The starting design was a helical minibinder of 90 residues, set with its second and third helices against a deoxyribodipyrimidine photo-lyase from Pseudomonadota, or possibly just one domain of that enzyme.

Target sequence: MKPLQLVWFKRDLRVYDHGALAEAARRGPVLPLYIAEPEYWSQPDASGRHWAFIAECLGELRTDLAALGQPLVIRVGEAVPVLGELLNRLPIQAVWSHEETGNGWTYARDIAVGDLLRTRGIPLH

Starting binder sequence: DEEEEEEVEEIIKQLRKMKKTVEKSAAIIPEFDLEELMANLNKLEELAKELKKKIKDGDDDDKEEIKALMKQVKVNFKALLYAFQFILAQ

Predicted structure:
Amino acid sequence: MKPLQLVWFKRDLRVYDHGALAEAARRGPVLPLYIAEPEYWSQPDASGRHWAFIAECLGELRTDLAALGQPLVIRVGEAVPVLGELLNRLPIQAVWSHEETGNGWTYARDIAVGDLLRTRGIPLH
Amino acid sequence: DEEEEEEVEEIIKQLRKMKKTVEKSAAIIPEFDLEELMANLNKLEELAKELKKKIKDGDDDDKEEIKALMKQVKVNFKALLYAFQFILAQ
């Protein structure tokens, strides 16, 4: 199996003008991933209306990715365990994501993901 | 406490219904997503059963643990329900 480029969709949930997706696609087959994170949704500023917006974006993303032959993969869980499981099962060469302006929780989570990838020898772009 | 126990029991019932729905819809769910969705449903059901037992058997020393576990079950259920609905909306 050819090495995969894992594109982790966090908050930029679109194909159009997506720099990380475009660069990953130039390097090899893409595995597009969204993670529904329970702790993110437990925060005070998360709501059902926010999920409705996210679900709408995810629906459009899924359609656009399917048209490119790259079906969206959905997981539920914390980012580190989810990514760790995927790294164990699949020949992932690199992980790609956009920087996001989030809160302290998302910042700490991004650091933890970076540490996982560094330990596994997987570049994070 | 009895109100908490009933709330947890309802979550357990919903998880079982969701598992049945996934089983009935197995042919239309990508295998990679199906395996992980079922694993998540099973894991949360086990956690909810543990919580129910602690609510029933617990004492004052267990109050903070029960509160934390209740929050964990509820937020995981919310996220799992959202993902479940999205995956099945294909």

Every structure and binding outcome here was computed, and none was measured experimentally.

On the binder's second helix, F32 lay against target V73, R75, L86 and L90, while D33 and E35 formed salt bridges with target R75 and R89. The third helix ran from target P38 and W41, past W51, to the patch around L58 and I74, where binder F86 rested. Each mutant was compared with the best design so far, the reference, which at first was this one.

N42S, on the binder's second helix, was predicted to be deleterious. The asparagine had no consistent contact with the target, and the mutant could not be placed reliably, so the contacts offer no explanation. Serine's weaker preference for helices may have mattered.

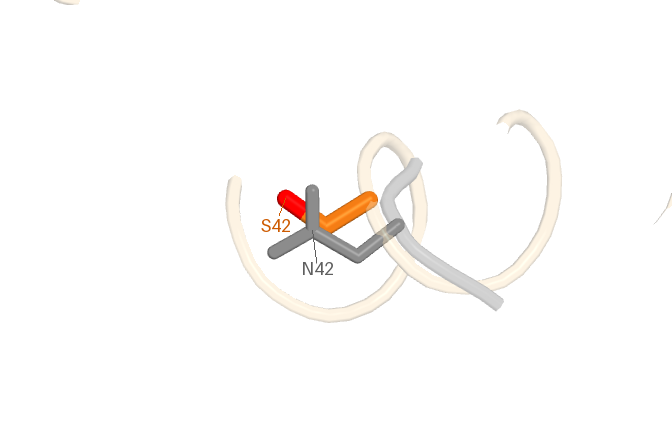
N42S, with no target residue near enough to draw; close-ups show the old side chain in gray, the new in orange and target residues in blue. Throughout, dashed lines are the polar contacts of just the one model drawn; a bond that most other predictions lack is treated as absent in the text.

With E36M, on the same helix, computed binding went up. The glutamate had leaned on target R75, and methionine reached I74 as well, while binder D33 switched its salt bridge from target R75 to R62. A flexible nonpolar side chain probably suited this partly greasy strand better than a carboxylate. This mutant became the reference.

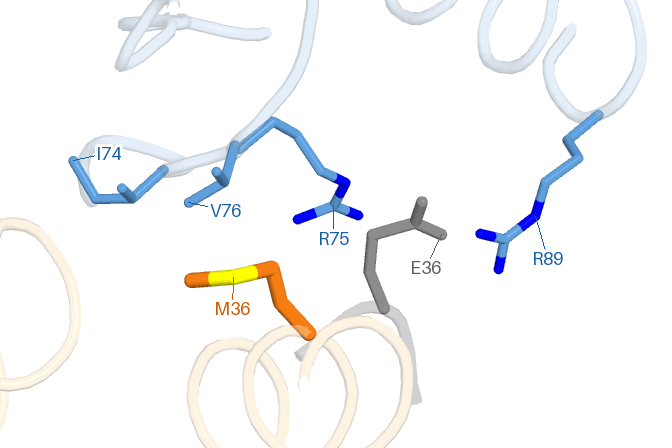
E36M beside target I74, R75, V76 and R89.

Combining E35D, N40L and L80M sent computed binding sharply down. Binder E35 had paired with target R89, L80 had rested on target V76, and N40 had grazed that same valine. No dependable pose emerged. The shorter aspartate might have fallen short of the arginine, but the changes cannot be judged separately.

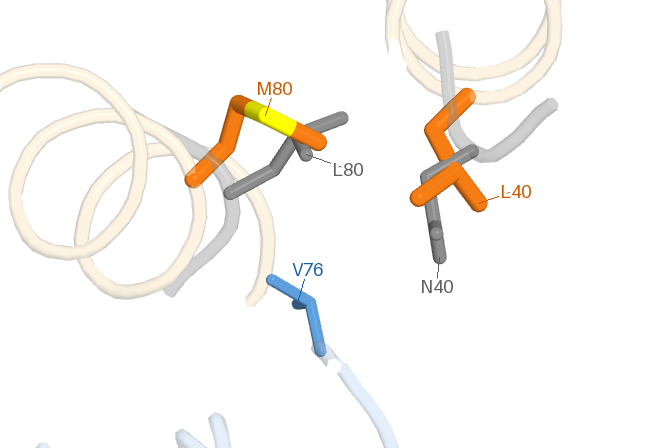
N40L and L80M near target V76.

Q90A, at the binder's C-terminus, was predicted to be strongly deleterious. The glutamine had only brushed target R62, yet the alanine mutant had no convincing placement. So light a contact does not account for the loss.

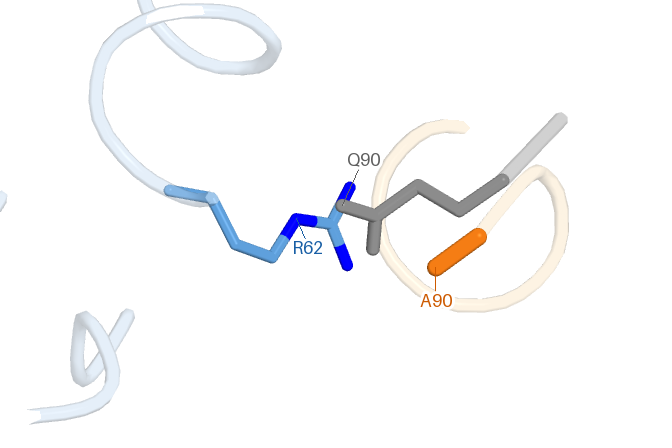
Q90A next to target R62.

Computed binding fell steeply with F86V, near the end of the third helix. The phenylalanine had covered target A55, L58, G59 and I74, and with valine the binder found no reliable position. A short, branched side chain presumably could not fill the space between the target's helix and strand.

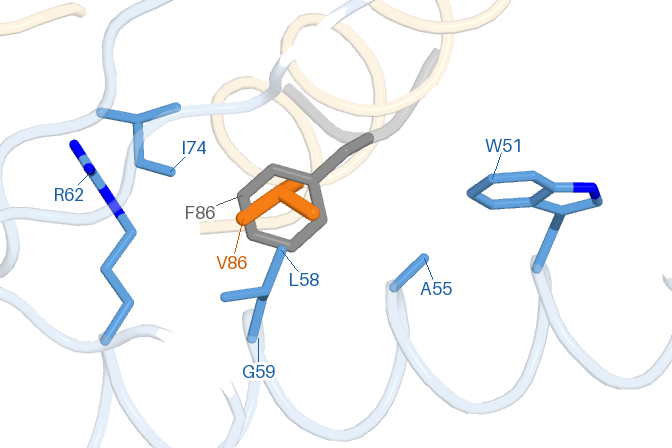
F86V among target W51, A55, L58, G59, R62 and I74.

A79I, L81K and Y82L, made together on the third helix, were predicted to be beneficial. The pose shifted. Where alanine had touched target P38, isoleucine added W41, W51 and V76. Position 82 kept target W51 and exchanged W41 for A55, while neither leucine nor lysine at 81 engaged the target consistently. Binder D33 also returned to target R75. This comparison could not apportion the credit, and all three changes entered the reference.

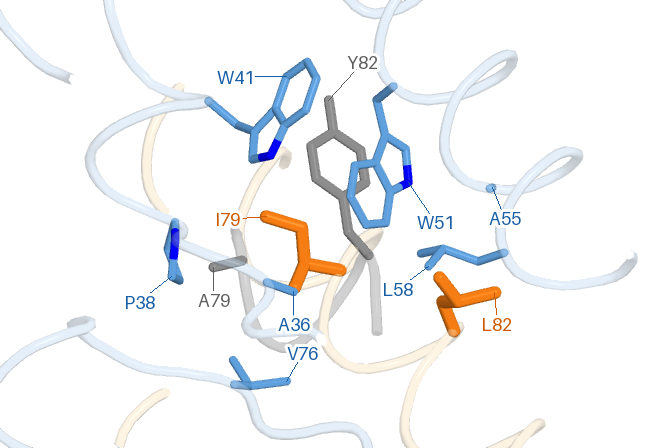
A79I and Y82L with target A36, P38, W41, W51, A55, L58 and V76.

In this new background, F86V again drove computed binding far down. This time there was a pose to inspect: valine still met target L58, R62 and I74, but G59 and the backbone hydrogen bond to R62 were lost. Touching much the same residues was apparently no substitute for the ring's broad surface.

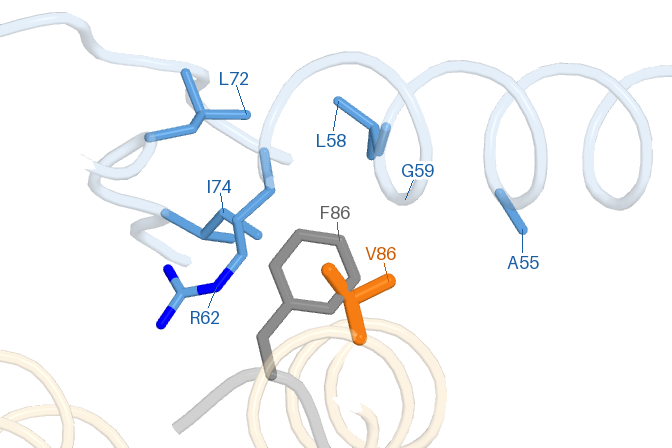
F86V facing target A55, L58, G59, R62, L72 and I74.

The reversion I79A was predicted to be beneficial. Alanine gave up target W41, W51 and V76 and sat against A36 and P38. Meanwhile binder K78 settled onto target W41 and gained a backbone hydrogen bond to W51. The smaller residue probably let the helix seat better, and the earlier gain evidently belonged to L81K, Y82L or both. This mutant became the reference.

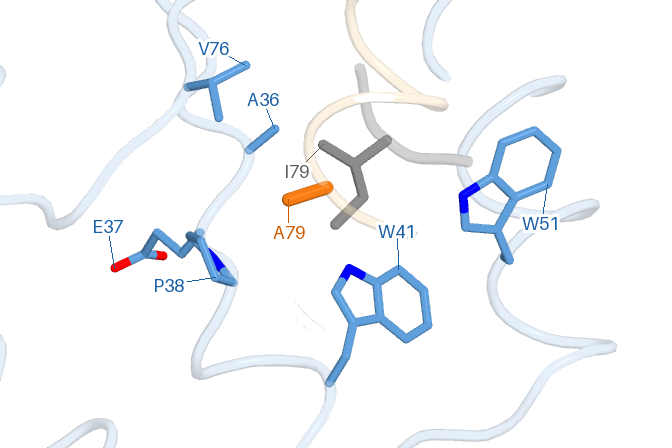
I79A against target A36, E37, P38, W41, W51 and V76.

Computed binding went down with A79V. Valine kept the alanine's partners and added target W41, W51 and V76, but binder K78 lost its hold on both tryptophans, and K81 left W51, which it had come to touch. Like isoleucine, valine seemed to gain its contacts at its neighbours' expense.

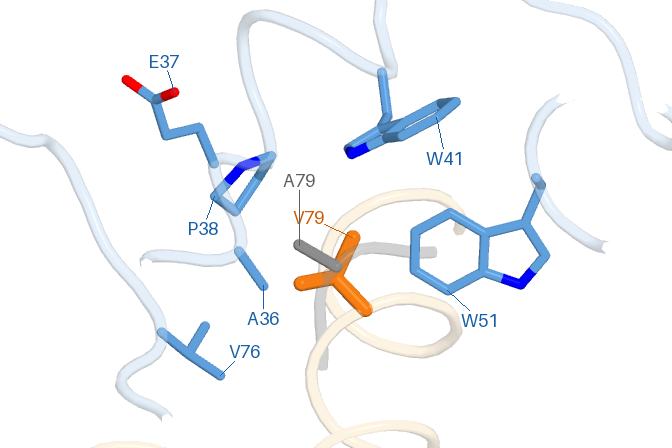
A79V with target A36, E37, P38, W41, W51 and V76.

The combination of L82V, F86Y and A89L was predicted to be markedly deleterious. Binder L82 had spread across target Y34, W51, I54, A55 and L58, whereas valine retained only W51. Tyrosine at 86 hydrogen-bonded to the backbone of target L72 but left L58, and leucine at 89 lost the alanine's faint contact with target R62. Poorer hydrophobic packing is a plausible cause, though no single change can be blamed.

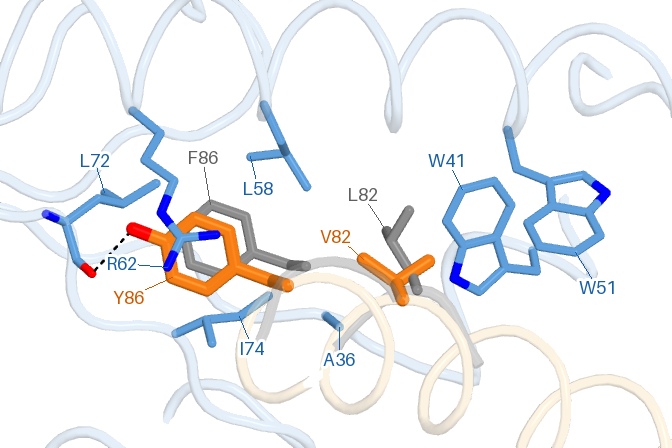
F86Y and L82V amid target A36, W41, W51, L58, R62, L72 and I74.

A79Y brought a large drop in computed binding. The alanine had fitted against target A36 and P38, and the tyrosine mutant gave no trustworthy pose. Most likely there was no room for an aromatic ring.

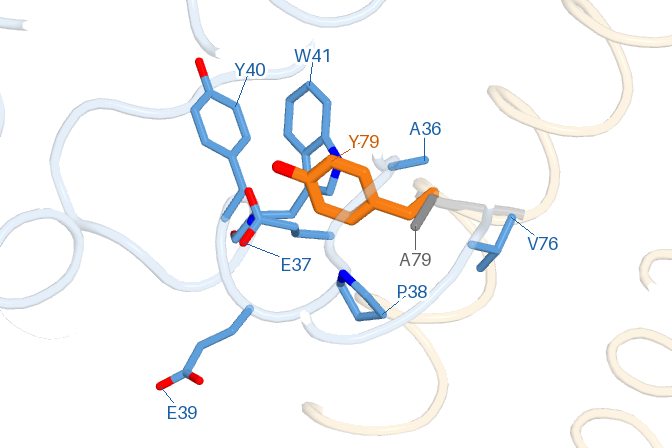
A79Y overlaid on the reference pose, with target A36, P38, Y40, W41 and V76 among the residues shown.

F86E was predicted to be deleterious. Glutamate still reached target L58 and I74 and hydrogen-bonded to the backbone of G59, but it lost R62 and L72, and binder A83 came away from target I74. No salt bridge formed with the nearby arginine. The new hydrogen bond probably could not repay the loss of the ring and the cost of placing a charge on a nonpolar patch.

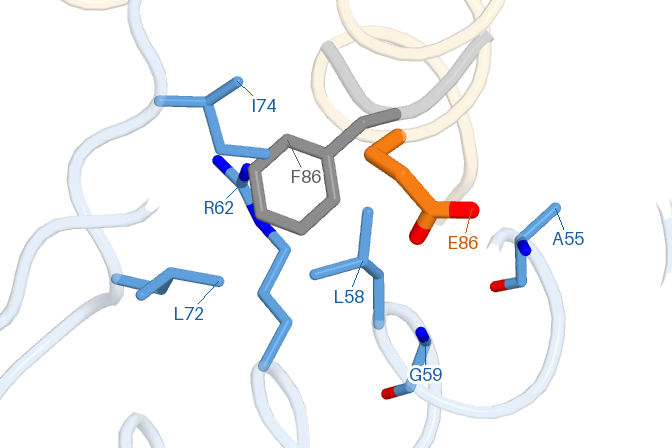
F86E near target A55, L58, G59, R62, L72 and I74.

V75G, earlier on the third helix, raised computed binding. Valine had pressed on target P38 and W41, whereas glycine only skimmed these and S42. Binder K78 gained a hydrogen bond to the backbone of target A46, and binder L82 reached target W41. Glycine usually destabilizes a helix, but removing bulk here may have allowed a better approach. The change was carried into the reference.

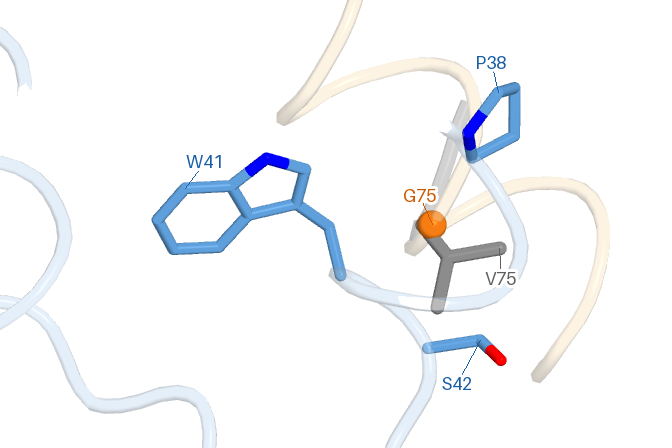
V75G opposite target P38, W41 and S42.

For A79Q, the predicted effect was severely deleterious. Replacing the methyl group that met target A36 and P38 left the binder without a well-defined placement. Glutamine is flexible and polar, unlike valine or isoleucine, so excess size was the likeliest common fault.

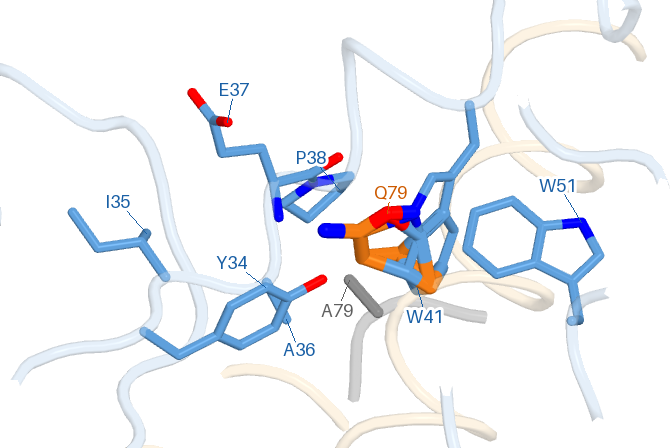
A79Q surrounded by target Y34, I35, A36, E37, P38, W41 and W51.

Together, E35R, L82Q and A83S lowered computed binding greatly. Binder E35 had been in marginal contact with target R89, L82 had occupied the hydrophobic patch around target W51, and A83 had touched target I74. The mutant could not be positioned with any certainty. Charge repulsion at 35 and polar groups at 82 and 83 could each have contributed.

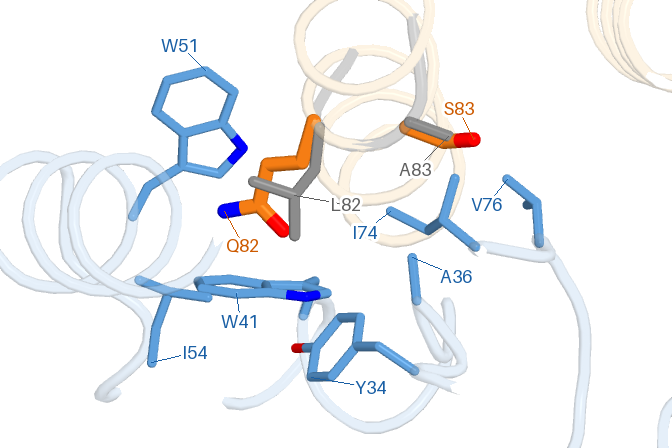
L82Q and A83S superposed on the reference pose, with target Y34, A36, W41, W51, I54, I74 and V76.

K78A was predicted to be neutral. Alanine lost the lysine's hydrogen bond to target A46 but kept the contact with W41 and the backbone hydrogen bond to W51, while binder K81 regained target W51. The bond to A46 therefore seemed dispensable, and was probably not why V75G had helped. The reference kept its lysine.

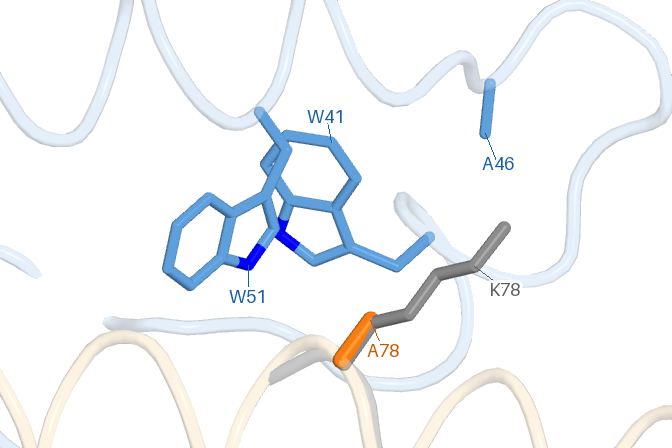
K78A alongside target W41, A46 and W51.

The best design overall carried E36M, V75G, L81K and Y82L. Its predicted binding was far better than the starting design's, and its interface was modelled with confidence.

Final binder sequence: DEEEEEEVEEIIKQLRKMKKTVEKSAAIIPEFDLEMLMANLNKLEELAKELKKKIKDGDDDDKEEIKALMKQVKGNFKALKLAFQFILAQ

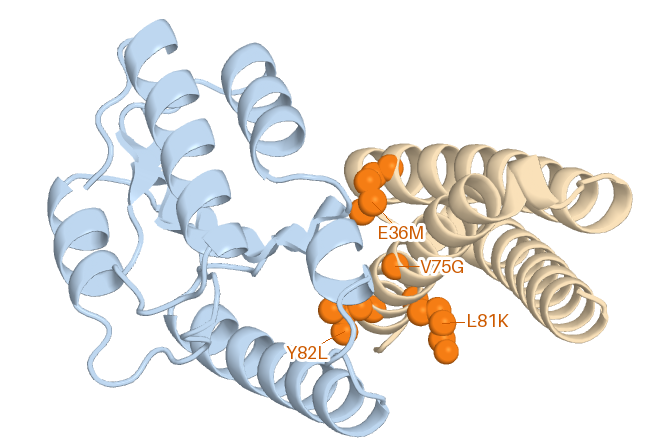
The whole final complex, with the target in pale blue, the binder in pale orange and side chains that differ from the start as orange spheres.

For this target, the predictions favor a third helix anchored by substantial hydrophobic side chains: phenylalanine at 86 against target L58, R62, L72 and I74, and leucine at 82 among target Y34, W41, W51, I54, A55 and L58, although position 82 was never changed alone. Where that helix passes target P38, they favor very small residues, glycine at 75 and alanine at 79. Binder position 78 accepts lysine or alanine. On the second helix, methionine is preferred to glutamate at 36, with F32 and D33 meeting target R75. The modelled results argue against anything larger than alanine at 79, against valine or glutamate at 86, and, more tentatively, against shorter or polar residues at 82. Binder N42 and Q90 appear worth keeping too, for reasons their contacts do not reveal.